The starting design is a 71-residue minibinder that lays one face of its β-sheet across strands and loops of its target, a BIG2 domain-containing protein from Holophagaceae. All structures and binding changes described here are computed predictions, not observations.

Target sequence: MLFAAVALMAACGGGRDPRQLVVEPEAPAVLVGETLALTARAPGDGAADAEWEVQEPYGGGLLHSQGSRVTYVPPEAAGTYHLVLRTPGHKQTVEVQVLPSPALEPLSPRIAPGSSVTFRVRMRGLPRDTAVWTVAEAEGGEITADGRYTAPRRPGVYHVTATSTSDPSASARATVTVGAD

Starting design: MKVRVRNLGKFEEEVEIEPGKVAYLKLSDDVRLMIFKFEGELVVMVQYKKGNESKVYELKENGEFEIEELD

Backbone model:
């Protein structure tokens, strides 16, 4: 009983409109190139009448947009998008984050000491593929501005990161295994 | 998986679809496609923007585009 009472107090604490639906997941986010399922819930079966639409003209698409459960298909451009959820007498907006999906190749190269490998990255969802390249370990070798990594002489595991010049929060990391011959 | 996309007399393209991923194809400034497998079915969604109007719909038979699975 105590846990149930606490949960109800939290759910009831904010001037709640009884037509307000709970949308899961909270703070929805999806990578460019993937899809996201969203579910609306209400006491009883009020969510069964929900209709969904995307507010932005190139904001992606919806599968099964009638009912409590929808699948959102994001556009190729990362950004903030809005789904409009309608039930009888009520309209509600759901904010969805569409995140960049960097694709870094190779992800797990195994190379000899002192040898080189060239990394390539696509910054899916961003206007440009350009990146800043870094090596996490101070003694982890060197990497050029165009993604050519040269391993150190010491065997070990090192990490190469590509960080978007368009969005510093968008990055991908490769793990390089440098072996003794 | 390869899919052929044809806009009746205007273009023909082949698109590779990675498992579990959405393929994006920009046909013009106003027309874009999203192509993917969902629950075992090939789904094509068309995004149109024309004038003051924007629509997204799932492509069915007899649409402006012909879609052919090449496997």
């Amino acid at each position: 009983m105590l846990f149930a009472a606490v949960a109800l107090m939290a759910a009831c604490g904010g001037g709640r409109d009884p037509r307000q639906l709970v949308v899961e997941p909270e703070a929805p986010a999806v990578l460019v190139g993937e899809t996201l399922a969203l579910t609306a819930r209400a006491p009883g079966d009020g969510a069964a009448d929900a209709e969904w639409e995307v507010q932005e003209p190139y904001g992606g698409g919806l599968l099964h947009s009638q009912g409590s459960r929808v699948t959102y298909v994001p556009p190729e451009a990362a950004g903030t998008y809005h789904l409009v959820l309608r039930t009888p007498g009520h309209k509600q907006t759901v904010e969805v984050q569409v995140l960049p999906s960097p694709a870094l190749e190779p992800l797990s190269p195994r190379i000899a000491p002192g040898s080189s490998v060239t990394f390539r990255v696509r910054m899916r969802g961003l206007p440009r593929d350009t990146a800043v390249w870094t090596v996490a370990e101070a003694e982890g070798g060197e990497i050029t501005a165009d993604g050519r990594y040269t391993a150190p002489r010491r065997p070990g595991v090192y990490h190469v990161t590509a960080t978007s010049t368009s969005d510093p929060s968008a990055s991908a990391r490769a793990t390089v295994t440098v072996g003794a011959d | 998986m390869k899919v052929r996309v044809r806009n009746l007399g205007k273009f023909e393209e082949e698109v590779e679809i990675e498992p579990g991923k959405v393929a994006y194809l920009k046909l013009s400034d106003d027309v874009r496609l999203m192509i993917f497998k969902f629950e075992g079915e090939l789904v094509v969604m068309v995004q149109y923007k024309k004038g003051n109007e924007s629509k997204v719909y799932e492509l069915k038979e007899n649409g402006e585009f012909e879609i052919e699975e090449l496997d």

At the centre of the interface, binder Met34, Phe36, Phe38 and Met45 cover a patch built around target Leu63 and Val73. On one flank, binder Val22 and Tyr24 hydrogen-bond to the target backbone; on the other, binder Gln47 and Ser54 meet the target loop carrying Pro57 and Tyr58. Each design is made from, and compared with, the best so far, called the incumbent.

## Design 1: p.Phe36Ser

If the binder undergoes p.Phe36Ser, its complex is predicted to form less readily. Phenylalanine rests against target Leu63 and Val73, whereas serine makes no lasting contact, probably leaving this hydrophobic patch less well covered.

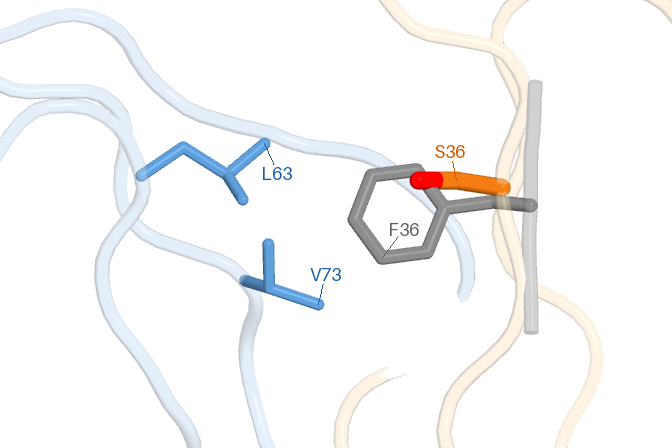
The p.Phe36Ser edit, with the old side chain gray, the new one orange, and target Leu63 and Val73 blue. The close-ups each come from a single predicted structure, whose polar contacts are dashed; the text follows the consensus of the predictions, so the two can differ.

## Design 2: p.Phe38Leu

Incorporating p.Phe38Leu is expected to leave affinity about the same, so the incumbent stays. The ring contacts target Leu63, His64 and Thr71, while leucine only grazes Leu63 and Thr71. Binder Val43 now reaches target Leu63, which may compensate.

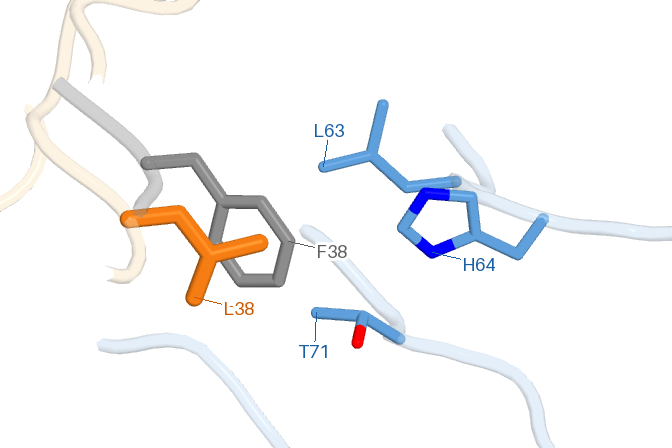
The p.Phe38Leu edit beside target Leu63, His64 and Thr71.

## Design 3: p.Lys21Leu/p.Met45Ala

Against the incumbent, p.Lys21Leu/p.Met45Ala is predicted to give a far poorer binder. No reliable binding arrangement emerges. Leucine cannot keep the salt bridge to target Glu34, and alanine is presumably too short to replace methionine over target Gly61, Leu62, Leu63 and Val73. Either loss could be responsible.

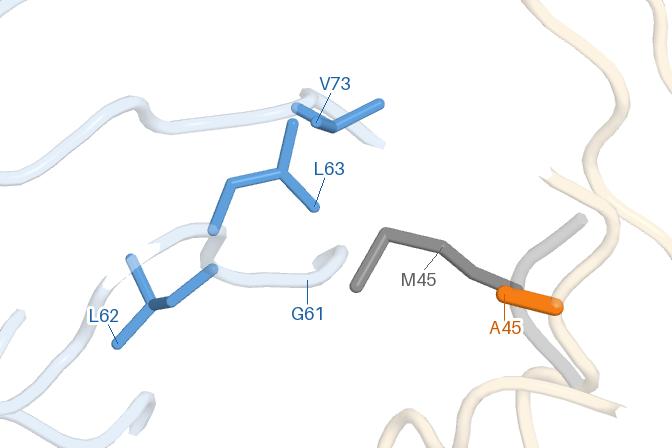
The p.Met45Ala edit, overlaid on the incumbent's pose, with target Gly61, Leu62, Leu63 and Val73.

## Design 4: p.Val22Glu

It would seem that p.Val22Glu leaves predicted affinity far lower. Valine lies against target Gly33 and Val73 and shares a backbone hydrogen bond with Gly33. The variant cannot be placed with confidence, perhaps because burying a carboxylate here is costly.

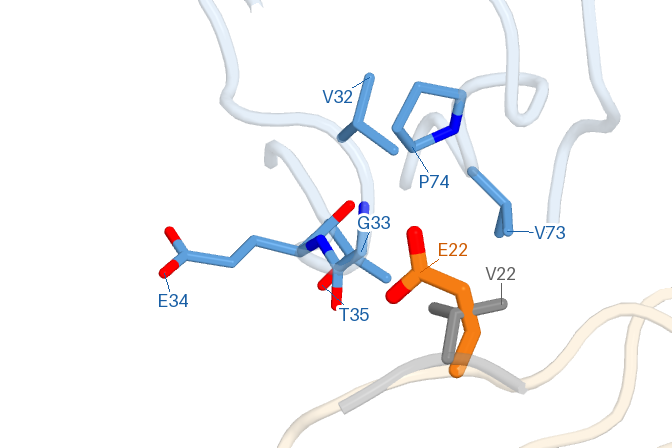
The p.Val22Glu edit, overlaid on the incumbent's pose, near target Gly33, Glu34 and Val73.

## Design 5: p.Tyr24Leu/p.Gln47Thr

With p.Tyr24Leu/p.Gln47Thr, the modelled complex forms much less readily. Tyrosine touches target Val32, Gly33, Pro75 and Glu76 and hydrogen-bonds to the backbone of Gly33 and Pro74; leucine retains only the Glu76 contact. Threonine still meets target Tyr58, so losing tyrosine is the likelier cause.

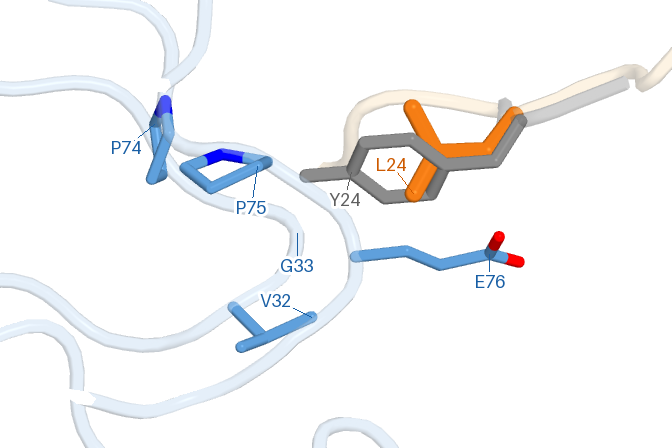
The p.Tyr24Leu edit among target Val32, Gly33, Pro74, Pro75 and Glu76.

## Design 6: p.Lys21Arg/p.Tyr48Arg

Incorporating p.Lys21Arg/p.Tyr48Arg is predicted to boost affinity, and both edits are carried forward. Binder residue 21 trades its salt bridge with target Glu34 for contact with Gly33 and a hydrogen bond to the Val32 backbone, despite nearing the like-charged target Arg124. Arginine's broad hydrogen-bonding group may suit this loop. Binder residue 48 stays out of steady contact, although its contribution cannot be excluded.

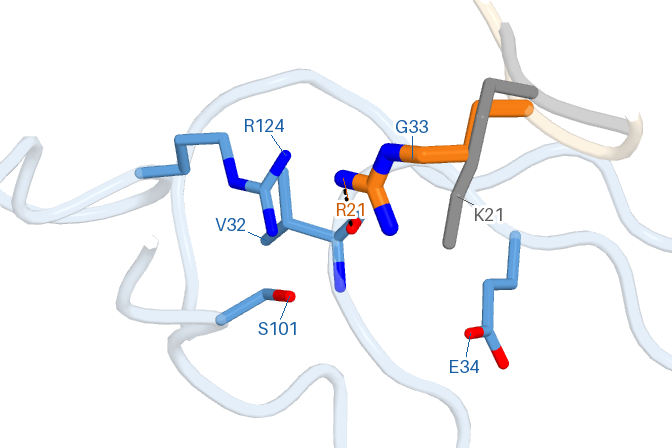
The p.Lys21Arg edit with target Val32, Gly33, Glu34 and Arg124.

## Design 7: p.Glu18Arg/p.Tyr24Ile/p.Met34Ile

Relative to the incumbent, p.Glu18Arg/p.Tyr24Ile/p.Met34Ile is predicted to make a much poorer binder. With no trustworthy pose, the cause is uncertain. The edits reverse a charge that pairs with target Arg122, remove tyrosine's hydrogen-bonding hydroxyl, and shorten the side chain covering target Gly60 and Val73.

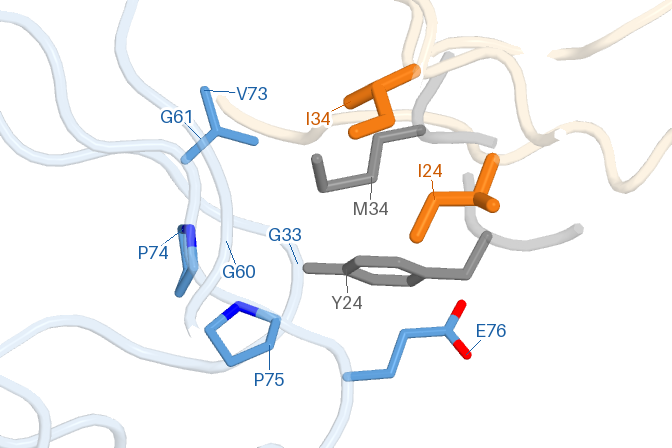
The p.Tyr24Ile/p.Met34Ile edits with target Gly33, Gly60, Val73 and Pro74.

## Design 8: p.Ser54Val

It appears that p.Ser54Val leaves computed affinity higher, making this the incumbent. Serine touches only target Pro57, whereas valine also reaches Tyr58, and its nonpolar branches plausibly suit both rings. Elsewhere, binder Phe36 gains target Thr35 and binder Val43 gains target Leu63, while binder Asp29 and Arg32 lose their contacts with target Tyr58.

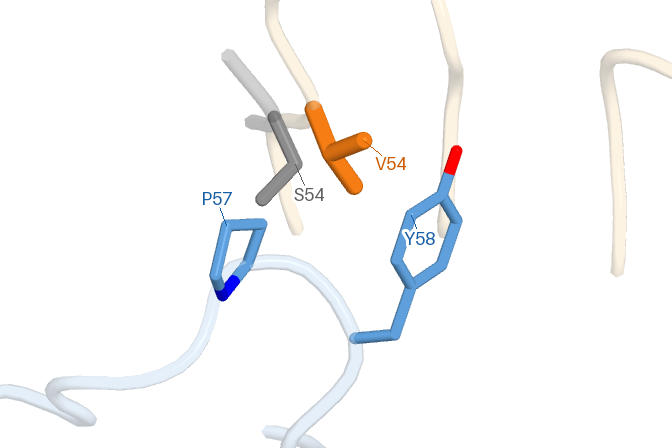
The p.Ser54Val edit beside target Pro57 and Tyr58.

## Design 9: p.Val22Gln

If the binder undergoes p.Val22Gln, its complex is expected to form far less readily. Glutamine keeps valine's contacts and adds hydrogen bonds to the backbone of target Glu34 and Pro74, though binder Met34 loses target Val73. These contacts do not explain so large a decline.

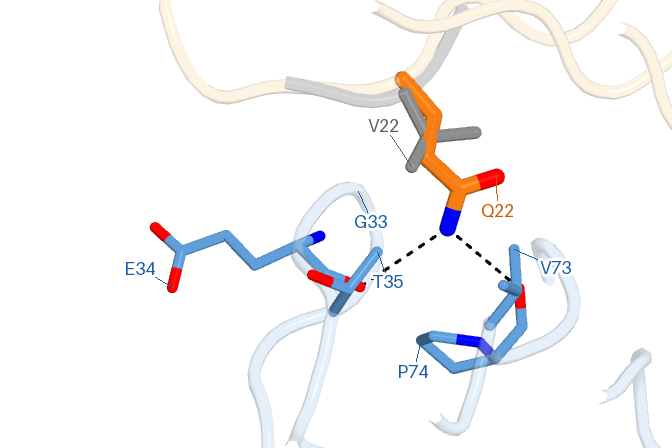
The p.Val22Gln edit with target Gly33, Glu34, Val73 and Pro74.

## Design 10: p.Asn7Tyr/p.Phe36Leu/p.Met45Leu

Introducing p.Asn7Tyr/p.Phe36Leu/p.Met45Leu raises predicted affinity, and all three edits are kept. Binder Leu45 preserves contact with target Gly61, Leu63 and Val73, while binder Leu36 only brushes target Thr35, Leu63 and Val73. Binder residue 7 makes no steady contact before or after, and binder Met34 regains target Gly60. The leucines may fit together more comfortably, but the contacts offer no clear explanation.

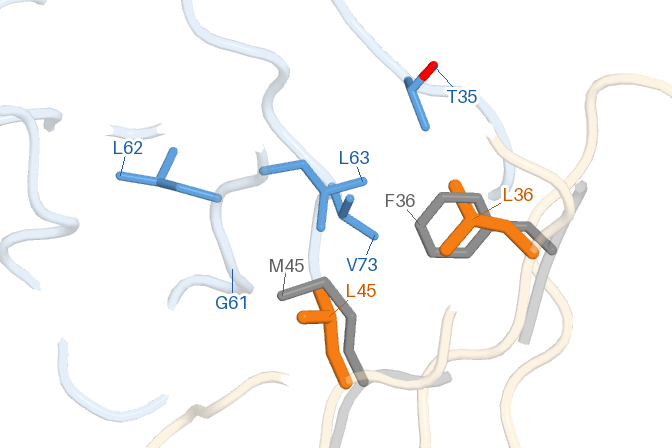
The p.Phe36Leu/p.Met45Leu edits with target Thr35, Gly61, Leu63 and Val73.

## Design 11: p.Arg21Lys/p.Met34Ile/p.Phe38His

Against the incumbent, p.Arg21Lys/p.Met34Ile/p.Phe38His is predicted to yield a poorer binder. Lysine keeps the salt bridge to target Glu34, which arginine also makes by this stage, but loses Val32 and Gly33. Isoleucine gives up target Gly60, and histidine gives up target His64. Several small losses may add together.

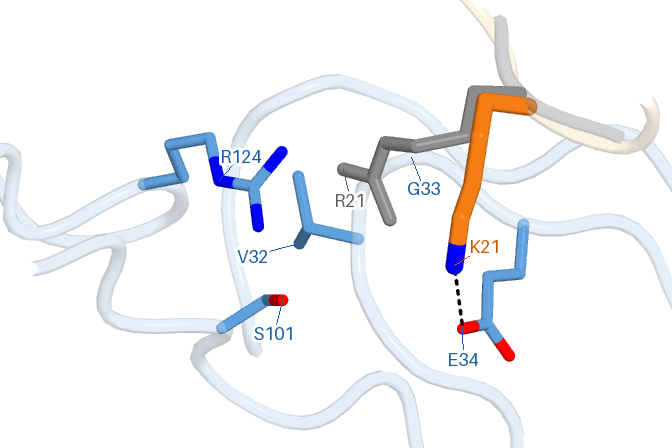
The p.Arg21Lys edit with target Val32, Gly33, Glu34 and Arg124.

## Design 12: p.Arg21Lys/p.Leu36Lys/p.Glu58Gln

It would seem that p.Arg21Lys/p.Leu36Lys/p.Glu58Gln leaves modelled affinity far lower. Binder Lys21 again keeps only its salt bridge, and residue 58 remains marginal. Binder Lys36 hydrogen-bonds to target Thr35 but no longer touches Leu63 or Val73; a charge beside that hydrophobic pair may be costly.

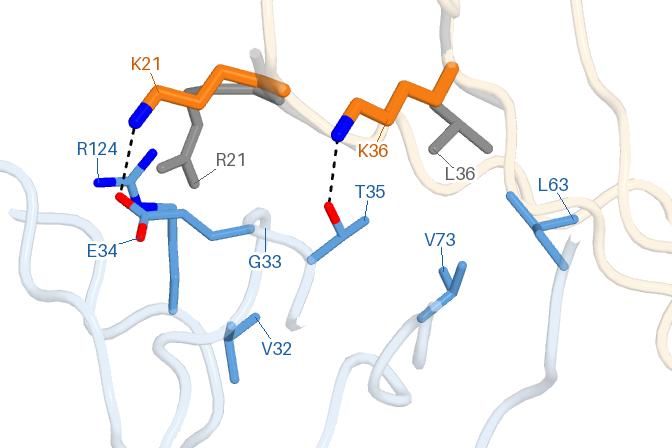
The p.Arg21Lys/p.Leu36Lys edits with target Glu34, Thr35, Leu63 and Val73.

## Design 13: p.Tyr24Ser

After p.Tyr24Ser, the complex is predicted to form less readily. Serine merely skims target Glu76 and Arg124, without the ring's packing or the hydrogen bonds to target Gly33 and Pro74. This single edit suggests that tyrosine matters because it bridges two target loops.

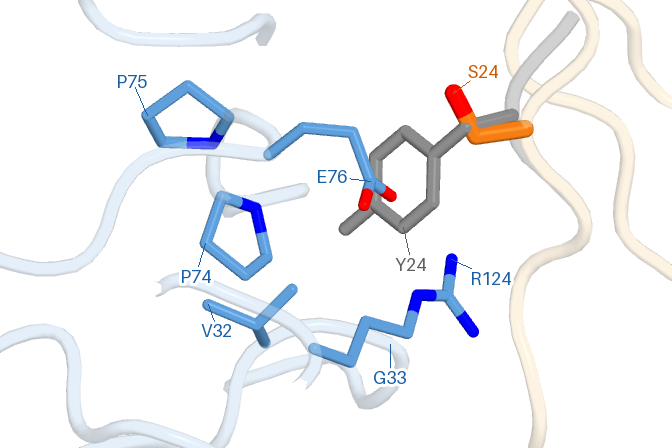
The p.Tyr24Ser edit with target Gly33, Pro74, Glu76 and Arg124.

## Design 14: p.Val22Gln

Incorporating p.Val22Gln into the present incumbent is expected to reduce affinity. Glutamine gains a hydrogen bond to the backbone of target Pro74 but loses contact with Val73. As with the earlier edits here, stripping water from a larger polar side chain may cost more than it returns.

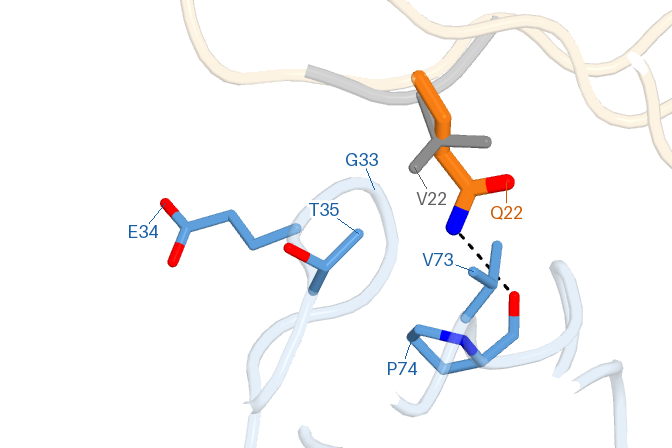
The p.Val22Gln edit beside target Gly33, Val73 and Pro74.

## Design 15: p.Phe38Val/p.Glu39Arg/p.Leu45Ile

Compared with the incumbent, p.Phe38Val/p.Glu39Arg/p.Leu45Ile gives a poorer predicted binder. Valine loses target His64 and Thr71, isoleucine loses target Gly61, and binder residue 39 still scarcely reaches target His64. New salt bridges from binder Glu18 to target Arg122 and Arg124 apparently cannot offset the thinner packing.

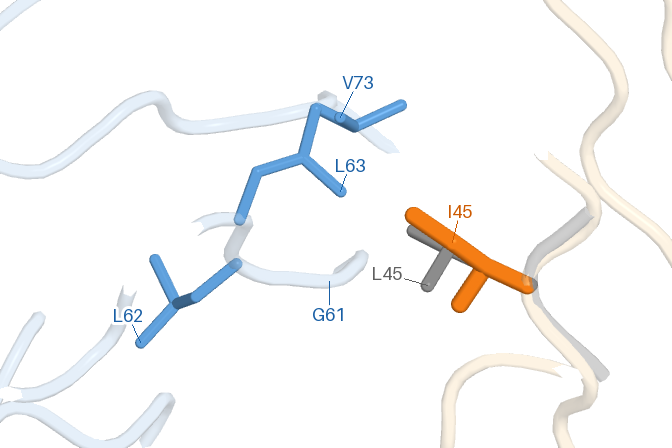
The p.Leu45Ile edit with target Gly61, Leu62, Leu63 and Val73.

## Design 16: p.Met34Asn/p.Leu36Ile/p.Val54Leu

It appears that p.Met34Asn/p.Leu36Ile/p.Val54Leu leaves computed affinity much lower. Leucine keeps valine's contacts with target Pro57 and Tyr58. However, asparagine loses target Gly60 and hardly reaches Val73, and isoleucine contacts only target Thr35, which points tentatively to a poorly covered centre.

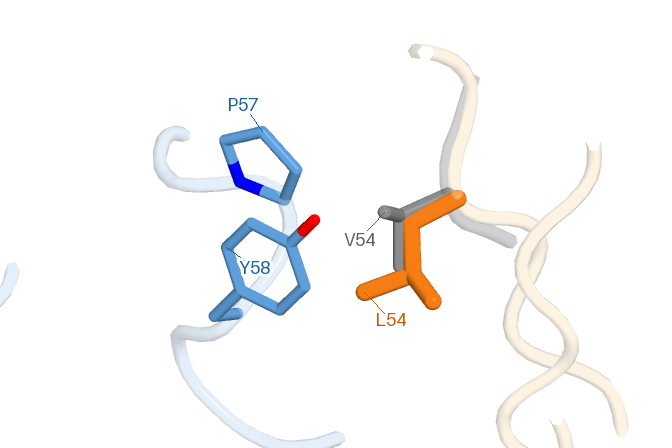
The p.Val54Leu edit beside target Pro57 and Tyr58.

## Design 17: p.Arg32Ser/p.Met34Ile/p.Phe38Glu

If the binder undergoes p.Arg32Ser/p.Met34Ile/p.Phe38Glu, the modelled complex forms less readily. Serine drops a faint contact with target Glu76, and isoleucine sits more loosely on target Gly60 and Val73. Glutamate hydrogen-bonds to target His64 but abandons Leu63 and Thr71. Lost nonpolar contact is again a plausible cause.

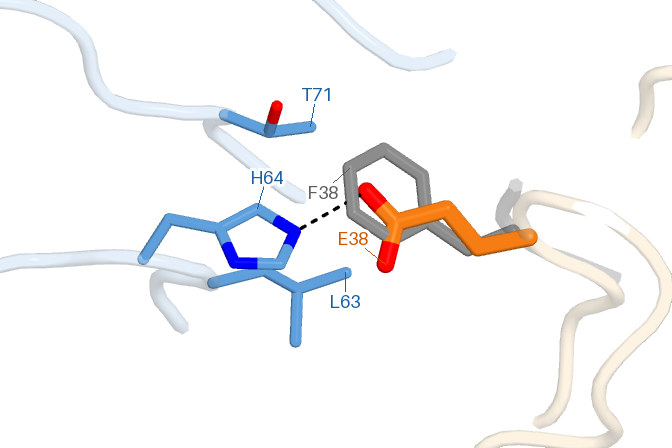
The p.Phe38Glu edit with target Leu63, His64 and Thr71.

## Design 18: p.Arg21Lys/p.Leu36Tyr/p.Glu58Pro

Introducing p.Arg21Lys/p.Leu36Tyr/p.Glu58Pro is predicted to reduce affinity sharply. No dependable pose is available to show why. Lysine may forfeit arginine's contacts with target Val32 and Gly33, tyrosine may crowd target Leu63 and Val73, and proline, lacking a backbone amide hydrogen, may disrupt the binder's sixth strand.

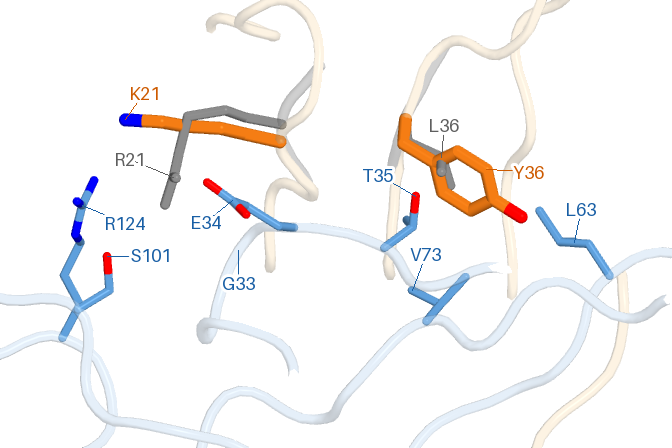
The p.Arg21Lys/p.Leu36Tyr edits, overlaid on the incumbent's pose, with target Glu34, Thr35, Leu63 and Val73.

## The resulting interface

The best design overall is design 10, which carries p.Asn7Tyr/p.Lys21Arg/p.Phe36Leu/p.Met45Leu/p.Tyr48Arg/p.Ser54Val. It is predicted to bind far better than the starting design, through a confidently modelled interface.

Final sequence: MKVRVRYLGKFEEEVEIEPGRVAYLKLSDDVRLMILKFEGELVVLVQRKKGNEVKVYELKENGEFEIEELD

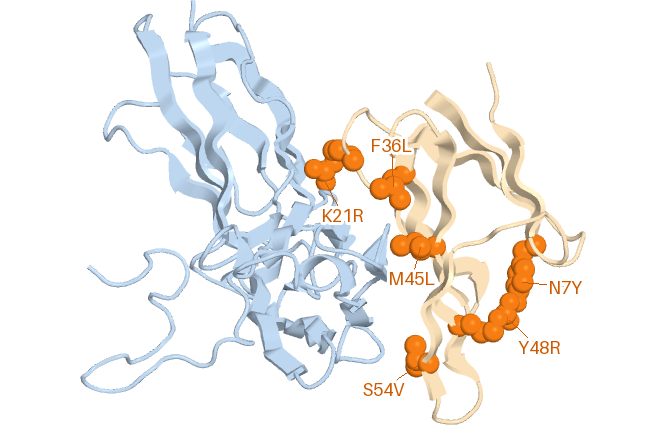
The whole final complex, with the target pale blue, the binder pale orange and side chains that differ from the start as orange spheres.

The predictions favor nonpolar cover over target Gly60, Gly61, Leu63 and Val73, supplied by binder Met34, Phe38, Val43, Leu45 and Val56, with Leu36 alongside and leucine tolerated at position 38. On one flank, they favor a compact valine at binder position 22, a loop-bridging tyrosine at 24 and probably arginine at 21, although that arginine is never tested alone. On the other, they prefer valine to serine at binder position 54, against target Pro57 and Tyr58.

They disfavor larger polar side chains at binder position 22, removal of the tyrosine at 24, and serine at 36. Combined edits also suggest avoiding small, polar or β-branched replacements at binder positions 34, 36, 38 and 45, even where these come with a new hydrogen bond or salt bridge.